Biochemist: The target is the Co-chaperone DjlA N-terminal domain-containing protein: MKTIDWTRDELVAYILLFAAHSDFKEDNHERNVIISKVDMQTFQEIHDEFDSDNDYQGIQKIMLSLRQHGYDKDDVEILLADIKVLFFSDGEFNVNEQNMLRSLERLFKTL

The starting minibinder is: SDDDEEILQIMLALILIEIIQGRIDEDELEKIHKILLKKVGPKDYKKVEKIYKIALEFFKEVNQ

Predicted complex (target, then binder):
């Protein structure tokens, strides 16, 4: 069985980077949200990994780690709330961010 | 199999991203649906239909 060596916090950091980068690089507000979830060293390591991955690789790692950590329905709701906090970090919640959140909700509910 | 379900979930995620970015239209989505039905066996037809339904509903939401 294929495995990925992420803690739950590293998984969340990766997902937040994936969500923030769907159309643009993360801004300072979004970066600060992610760093508040992990430390600066972990953020840098996860960001380096994210930068080297294509979308297929990123989705594969995310879904594998969600299964490895046994994310249930309640865990998914918390995760979606964290993504929403990320998108509201600068006080705006634009259509692209709304669509990304909806897409992740639909994907994560297939677990 | 479990591997087939993981692949279908990854494909759903990629389709949803393509929809957000405006790089796929309804005709292309239907072509993908038909390709997936040809590639999977009968045991996975319901999974492919579920994924297609999710993608089509999302497409309509984004483009309405």
């Amino acid at each position: 069985m294929k495995t990925i060596d992420w803690t739950r916090d590293e998984l969340v950091a990766y997902i937040l980077l994936f969500a923030a980068h769907s159309d643009f690089k993360e801004d300072n507000h979004e970066r600060n949200v992610i760093i508040s979830k992990v430390d600066m060293q972990t953020f840098q390591e996860i960001h380096d990994e994210f930068d080297s991955d294509n979308d297929y690789q990123g989705i594969q790692k995310i879904m594998l780690s969600l299964r490895q950590h046994g994310y249930d329905k309640d865990d998914v709701e918390i995760l979606l709330a964290d993504i929403k906090v990320l998108f509201f970090s600068d006080g705006e919640f634009n259509v692209n961010e709304q669509n990304m959140l909806r897409s992740l909700e639909r994907l994560f509910k297939t677990l | 199999s479990d591997d087939d379900e993981e692949i279908l979930q990854i494909m759903l995620a990629l389709i949803l991203i393509e929809i957000i970015q405006g790089r796929i239209d309804e005709d292309e989505l239907e072509k993908i649906h038909k390709i997936l039905l040809k590639k999977v066996g009968p045991k996975d037809y319901k999974k492919v239909e579920k994924i297609y339904k999710i993608a089509l509903e999302f497409f309509k939401e984004v483009n309405q």

Structural biologist: Every structure and binding outcome here is computed; nothing has been made or measured.

Biochemist: What is predicted for binding with phenylalanine 58 to aspartate, in the binder's third helix?

Structural biologist: Decline. Phe58 lies against the target's Asn99, Arg102, Ser103 and Arg106, whereas Asp58 yields no reliable complex. A charge may be costly to bury there.

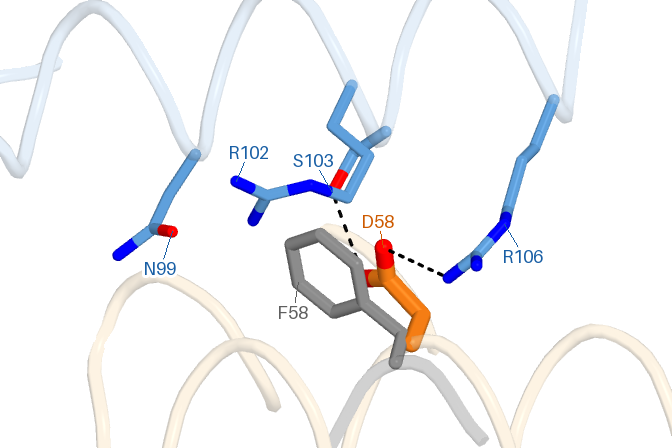
Phenylalanine 58 to aspartate beside target Asn99, Arg102, Ser103 and Arg106, with the old side chain gray, the new orange and target residues blue. Dashes in these pictures mark polar contacts in a single prediction; the description keeps to bonds found in a majority of the models.

Biochemist: Suppose we introduce alanine 13 to glycine, in the first helix?

Structural biologist: Predicted binding improves greatly, making this the best design so far. Ala13 rests on the target's Ile59 and Leu107, which Gly13 only grazes. Removing the methyl may let the helix settle closer: binder Leu12 now reaches target Leu107, and binder Ile17 reaches target Asp55 and Met100.

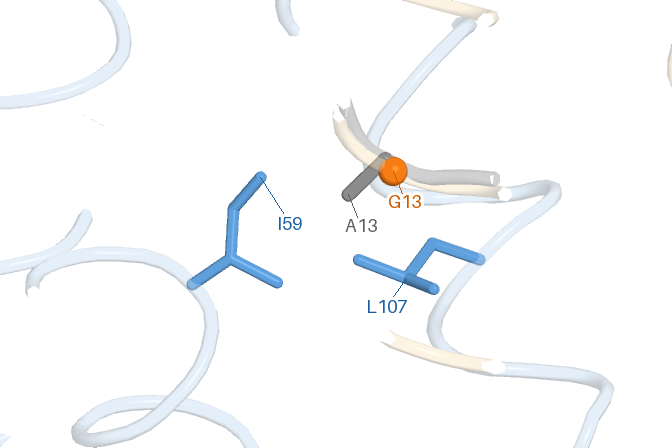
Alanine 13 to glycine beside target Ile59 and Leu107.

Biochemist: How do isoleucine 20 to glutamine and phenylalanine 58 to isoleucine affect the bound state?

Structural biologist: It is strongly destabilised in the model. Gln20 adds a hydrogen bond to the target's Asn96 backbone, but Ile58 loses target Ser103, and binder Glu61 loses its salt bridge to target Arg106. Either edit could be responsible.

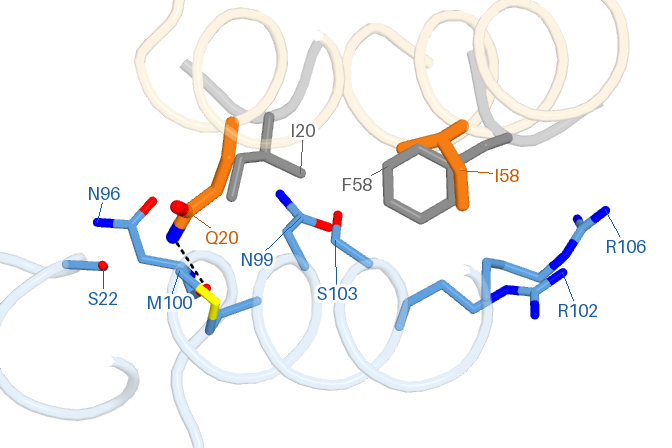
Isoleucine 20 to glutamine and phenylalanine 58 to isoleucine near target Asn96, Met100 and Arg106.

Biochemist: Briefly, what follows from leucine 16 to methionine with phenylalanine 58 to tryptophan?

Structural biologist: A predicted decline. Met16 adds target Arg106 to its contacts and Trp58 keeps phenylalanine's partners, but binder Ile20 leaves target Met100. The extra bulk may shift the helices.

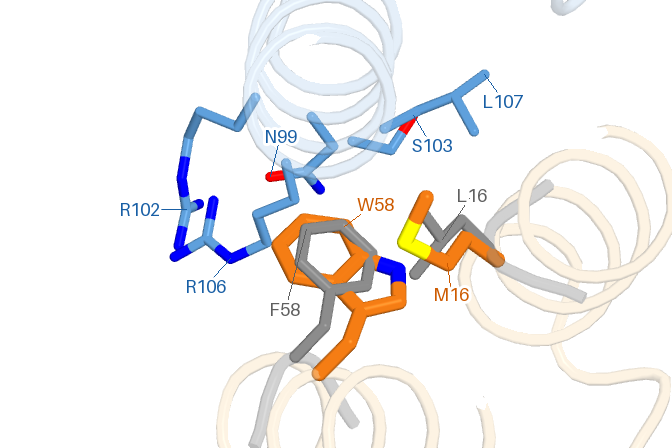
Leucine 16 to methionine and phenylalanine 58 to tryptophan near target Ser103, Arg106 and Leu107.

Biochemist: What would happen with leucine 14 to phenylalanine and isoleucine 54 to histidine?

Structural biologist: Binding would likely weaken sharply, and no dependable complex emerges. Leu14 fits against the target's Asp55, Tyr56 and Ile59, while Ile54 only brushes its Arg106 and Thr110. A ring may crowd position 14, though histidine could contribute too.

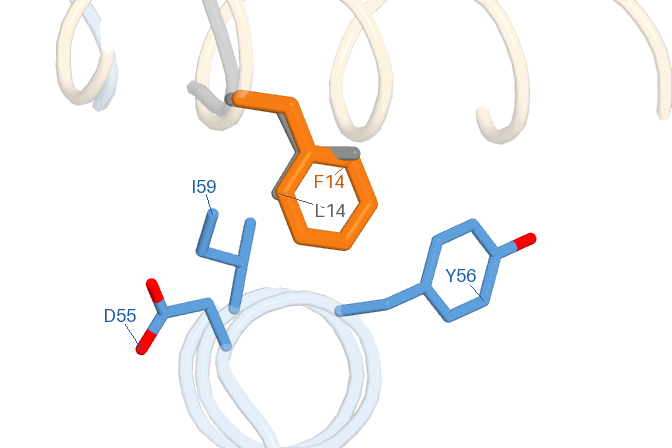
Leucine 14 to phenylalanine, overlaid on the earlier pose, beside target Asp55, Tyr56 and Ile59.

Biochemist: How would you characterise the impact of leucine 12 to tyrosine?

Structural biologist: The modelled complex is destabilised. The side chain trades target Leu107 for Arg106 and Thr110, and binder Glu18 ends up near target Asp55. That meeting of like charges may cost something.

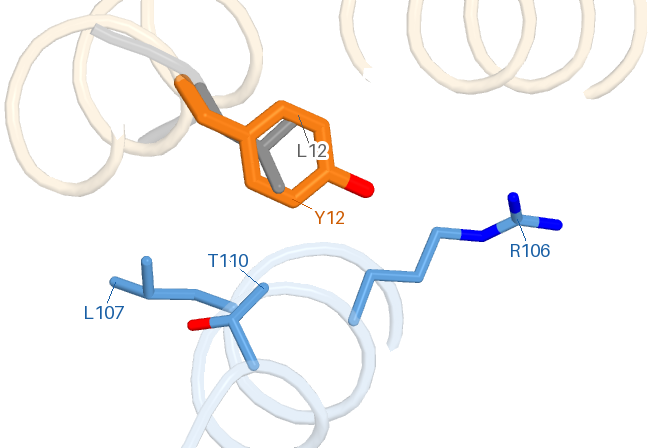
Leucine 12 to tyrosine beside target Arg106, Leu107 and Thr110.

Biochemist: Your short verdict on leucine 14 to arginine with glutamate 61 to tyrosine?

Structural biologist: A steep predicted decline, without any trustworthy placement. Arginine brings charge to the partly nonpolar patch at target Tyr56 and Ile59, while tyrosine cannot keep Glu61's salt bridge to target Arg106. Either could do harm.

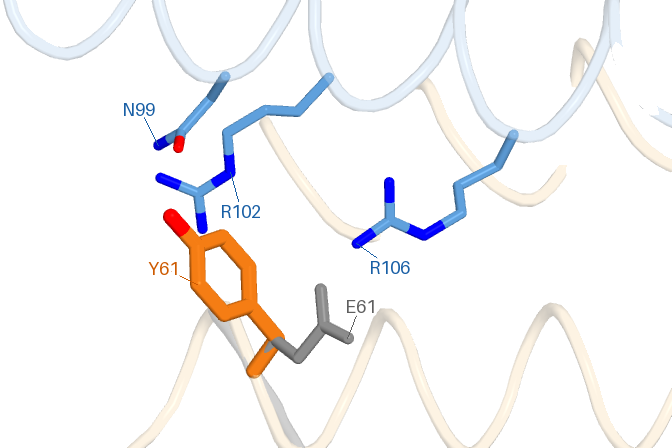
Glutamate 61 to tyrosine, overlaid on the earlier pose, near target Asn99, Arg102 and Arg106.

Biochemist: Suppose we make phenylalanine 58 to threonine?

Structural biologist: Probably little change in binding. Thr58 replaces the ring's packing with a hydrogen bond to target Arg106, and binder Val62 reaches target Asn99, perhaps compensating. The ring seems dispensable, although the best design so far retains it.

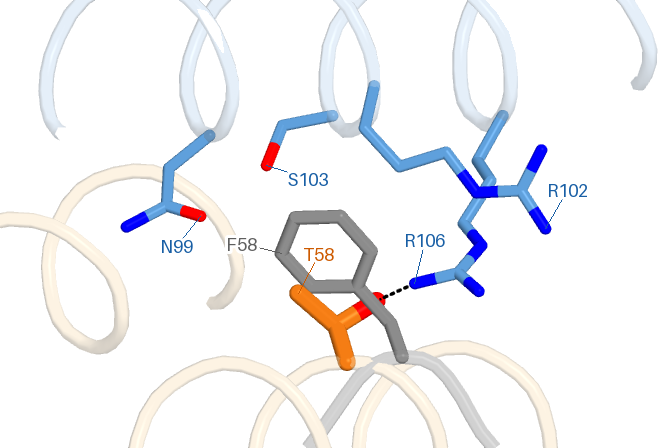
Phenylalanine 58 to threonine near target Asn99, Arg102, Ser103 and Arg106.

Biochemist: What do isoleucine 10 to threonine and isoleucine 20 to valine do to the bound state?

Structural biologist: It is predicted to be stabilised, and both edits carry forward. Thr10 still contacts the target's Tyr56, Ile59 and Gln60, and Val20 its Asn99 and Met100. Smaller branched side chains may fit more comfortably, but the contacts single out neither edit.

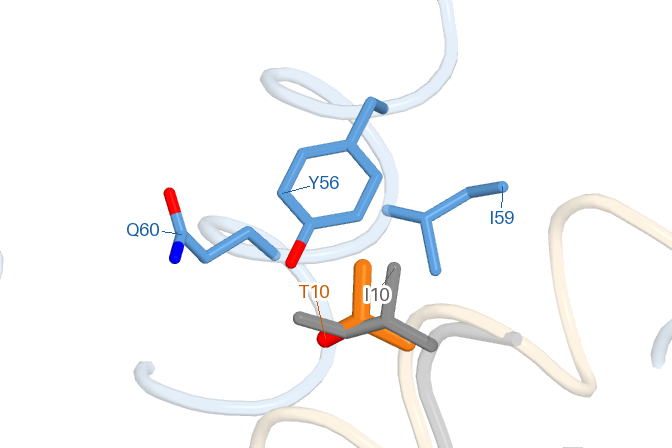
Isoleucine 10 to threonine beside target Tyr56, Ile59 and Gln60.

Biochemist: What is the expected effect of glutamine 21 to tyrosine with arginine 23 to asparagine?

Structural biologist: Negligible. Tyr21 leans more fully on target Ser22, while Asn23, in a binder loop, loses arginine's faint contact with target Asp55. Neither edit is kept.

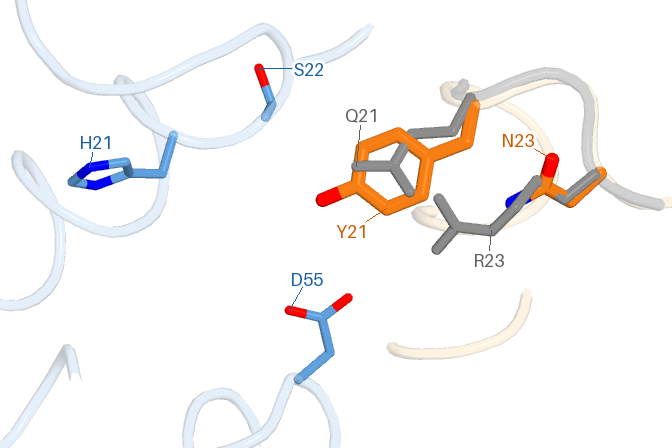
Glutamine 21 to tyrosine and arginine 23 to asparagine near target His21, Ser22 and Asp55.

Biochemist: Suppose glycine 13 to phenylalanine and leucine 14 to methionine go in together?

Structural biologist: Binding would probably be much weaker; the model finds no convincing arrangement. Both original residues lightly touch target Ile59. Since even alanine fares worse than glycine at 13, I suspect the ring has no room, though methionine's share is unknown.

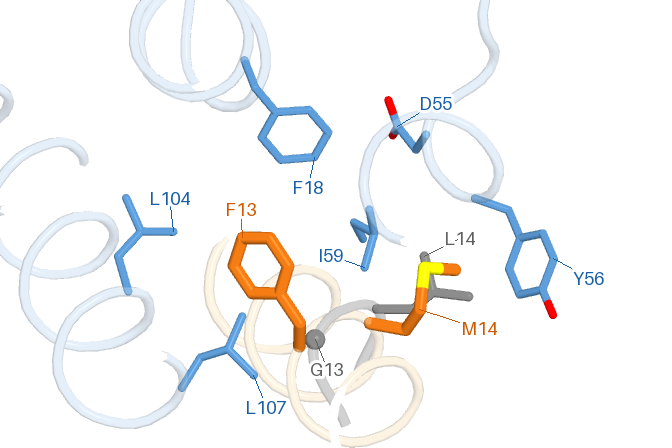
Glycine 13 to phenylalanine and leucine 14 to methionine near target Phe18, Ile59 and Leu107.

Biochemist: How does the complex respond to aspartate 3 to asparagine with glutamate 57 to alanine?

Structural biologist: It is destabilised in the prediction. Both edits remove a negative charge, but neither position touches the target consistently, before or after, so the contacts leave this unexplained.

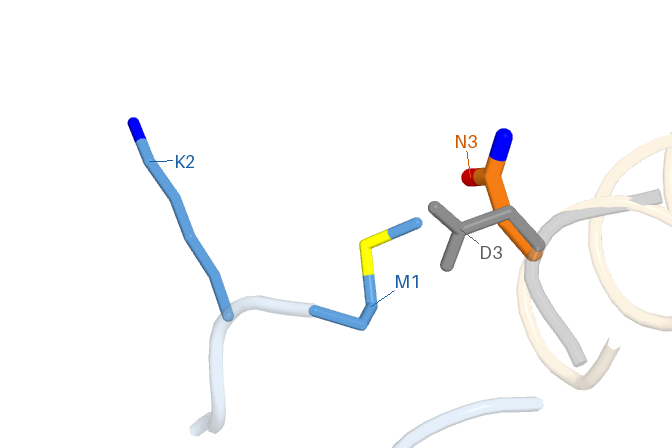
Aspartate 3 to asparagine near target Met1 and Lys2.

Biochemist: A verdict on the predicted effect of glutamate 6 to tyrosine?

Structural biologist: Decline. In the first helix, Glu6 forms a salt bridge with target Arg67. Tyr6 instead lies against the target's Gln60 and Leu64 and hydrogen-bonds to the Gln60 backbone, which apparently fails to replace the charge pair.

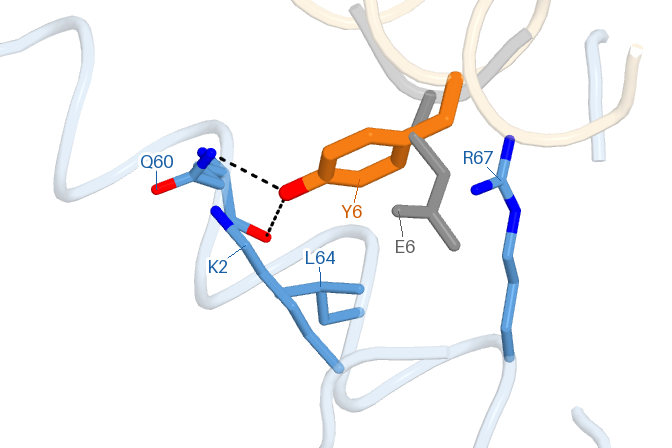
Glutamate 6 to tyrosine near target Gln60, Leu64 and Arg67.

Biochemist: What if leucine 12 to tyrosine is combined with isoleucine 54 to aspartate?

Structural biologist: Binding would likely improve, and this becomes the best design so far. Where Leu12 only skims target Thr110, Tyr12 covers it along with Arg106 and Leu107. Asp54 turns a packing contact with that arginine into a salt bridge. Tyrosine alone fares worse earlier, but positions 10 and 20 have also changed since, so aspartate cannot take sole credit.

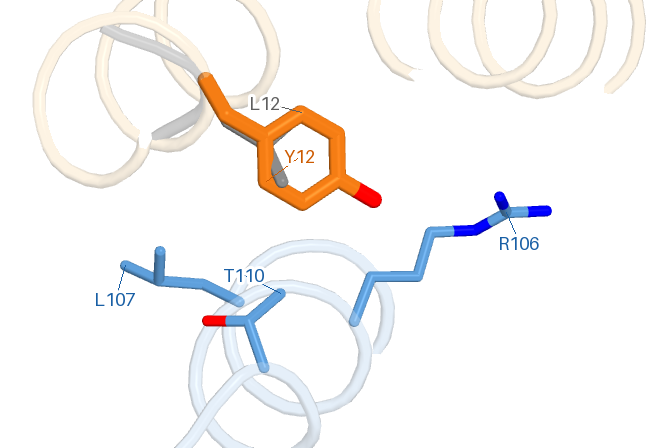
Leucine 12 to tyrosine beside target Arg106, Leu107 and Thr110.

Biochemist: How would you describe the bound state with methionine 11 to asparagine?

Structural biologist: Essentially unaltered in the model. Met11 rests on target Tyr56, which the shorter Asn11 hardly reaches, suggesting that this contact adds little. Methionine stays.

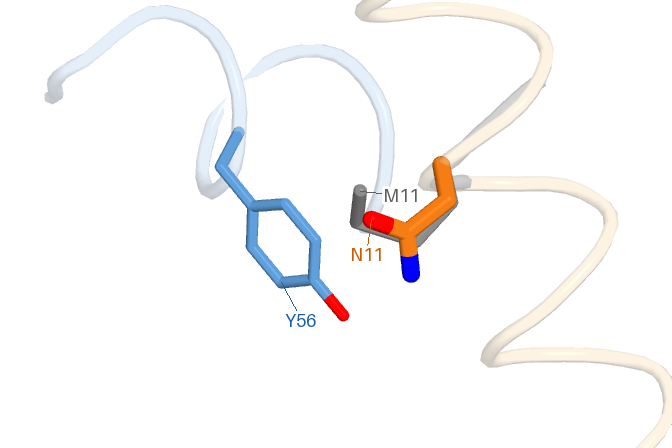
Methionine 11 to asparagine beside target Tyr56.

Biochemist: In brief, what comes of methionine 11 to asparagine together with glutamine 21 to lysine?

Structural biologist: Little predicted change. Asn11 again loosens the contact with target Tyr56. Lys21 stays against target Ser22 and adds a salt bridge to Asp55, perhaps too exposed to water to matter. Neither edit carries forward.

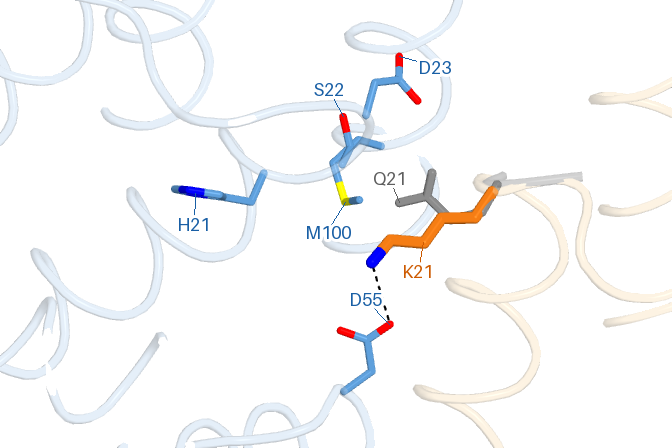
Glutamine 21 to lysine near target Ser22, Asp55 and Met100.

Biochemist: Suppose we introduce lysine 50 to glutamate, in the third helix?

Structural biologist: Binding would probably stay much the same. Neither side chain makes a lasting target contact, which may be why reversing the charge matters so little. Lysine stays.

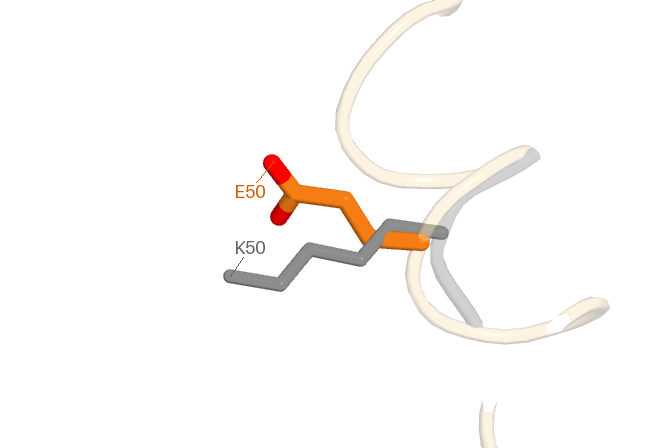
Lysine 50 to glutamate, with no target residue close enough to draw.

Biochemist: Which design is best overall?

Structural biologist: The one carrying Thr10, Tyr12, Gly13, Val20 and Asp54. It is predicted to bind far better than the start, with a confidently modelled interface: SDDDEEILQTMYGLILIEIVQGRIDEDELEKIHKILLKKVGPKDYKKVEKIYKDALEFFKEVNQ

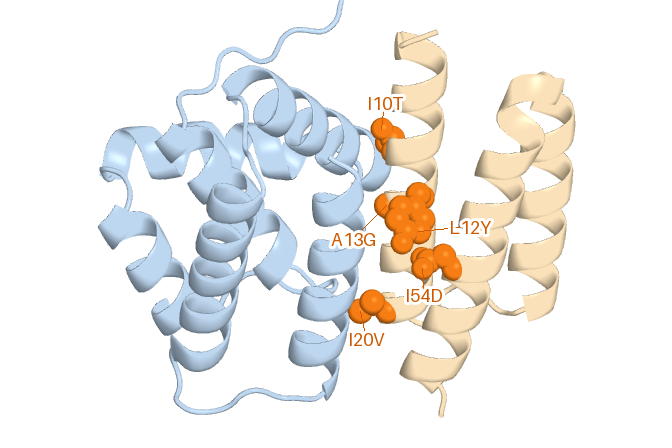
The final complex, target pale blue and binder pale orange, with side chains that differ from the start as orange spheres.

Biochemist: What does this target want from a binder?

Structural biologist: The predictions favor a closely seated first helix, above all with glycine at 13, facing the target's Ile59 and Leu107. Around it they favor compact Thr10 and Val20, with Leu14 against target Tyr56 and Ile59, and Ile17 against target Phe18 and Met100.

They also favor acids opposite the target's arginines: binder Glu6 for Arg67, and binder Asp54 and Glu61 for Arg106. Binder Tyr12 is supported only alongside the other retained edits. Position 58 accepts phenylalanine or threonine, while 11, 21 and 50 look tolerant.

They argue against aspartate at 58 and against giving up Glu6's salt bridge. Large side chains at 13 and replacements for Leu14 also look risky, though that evidence comes from paired edits.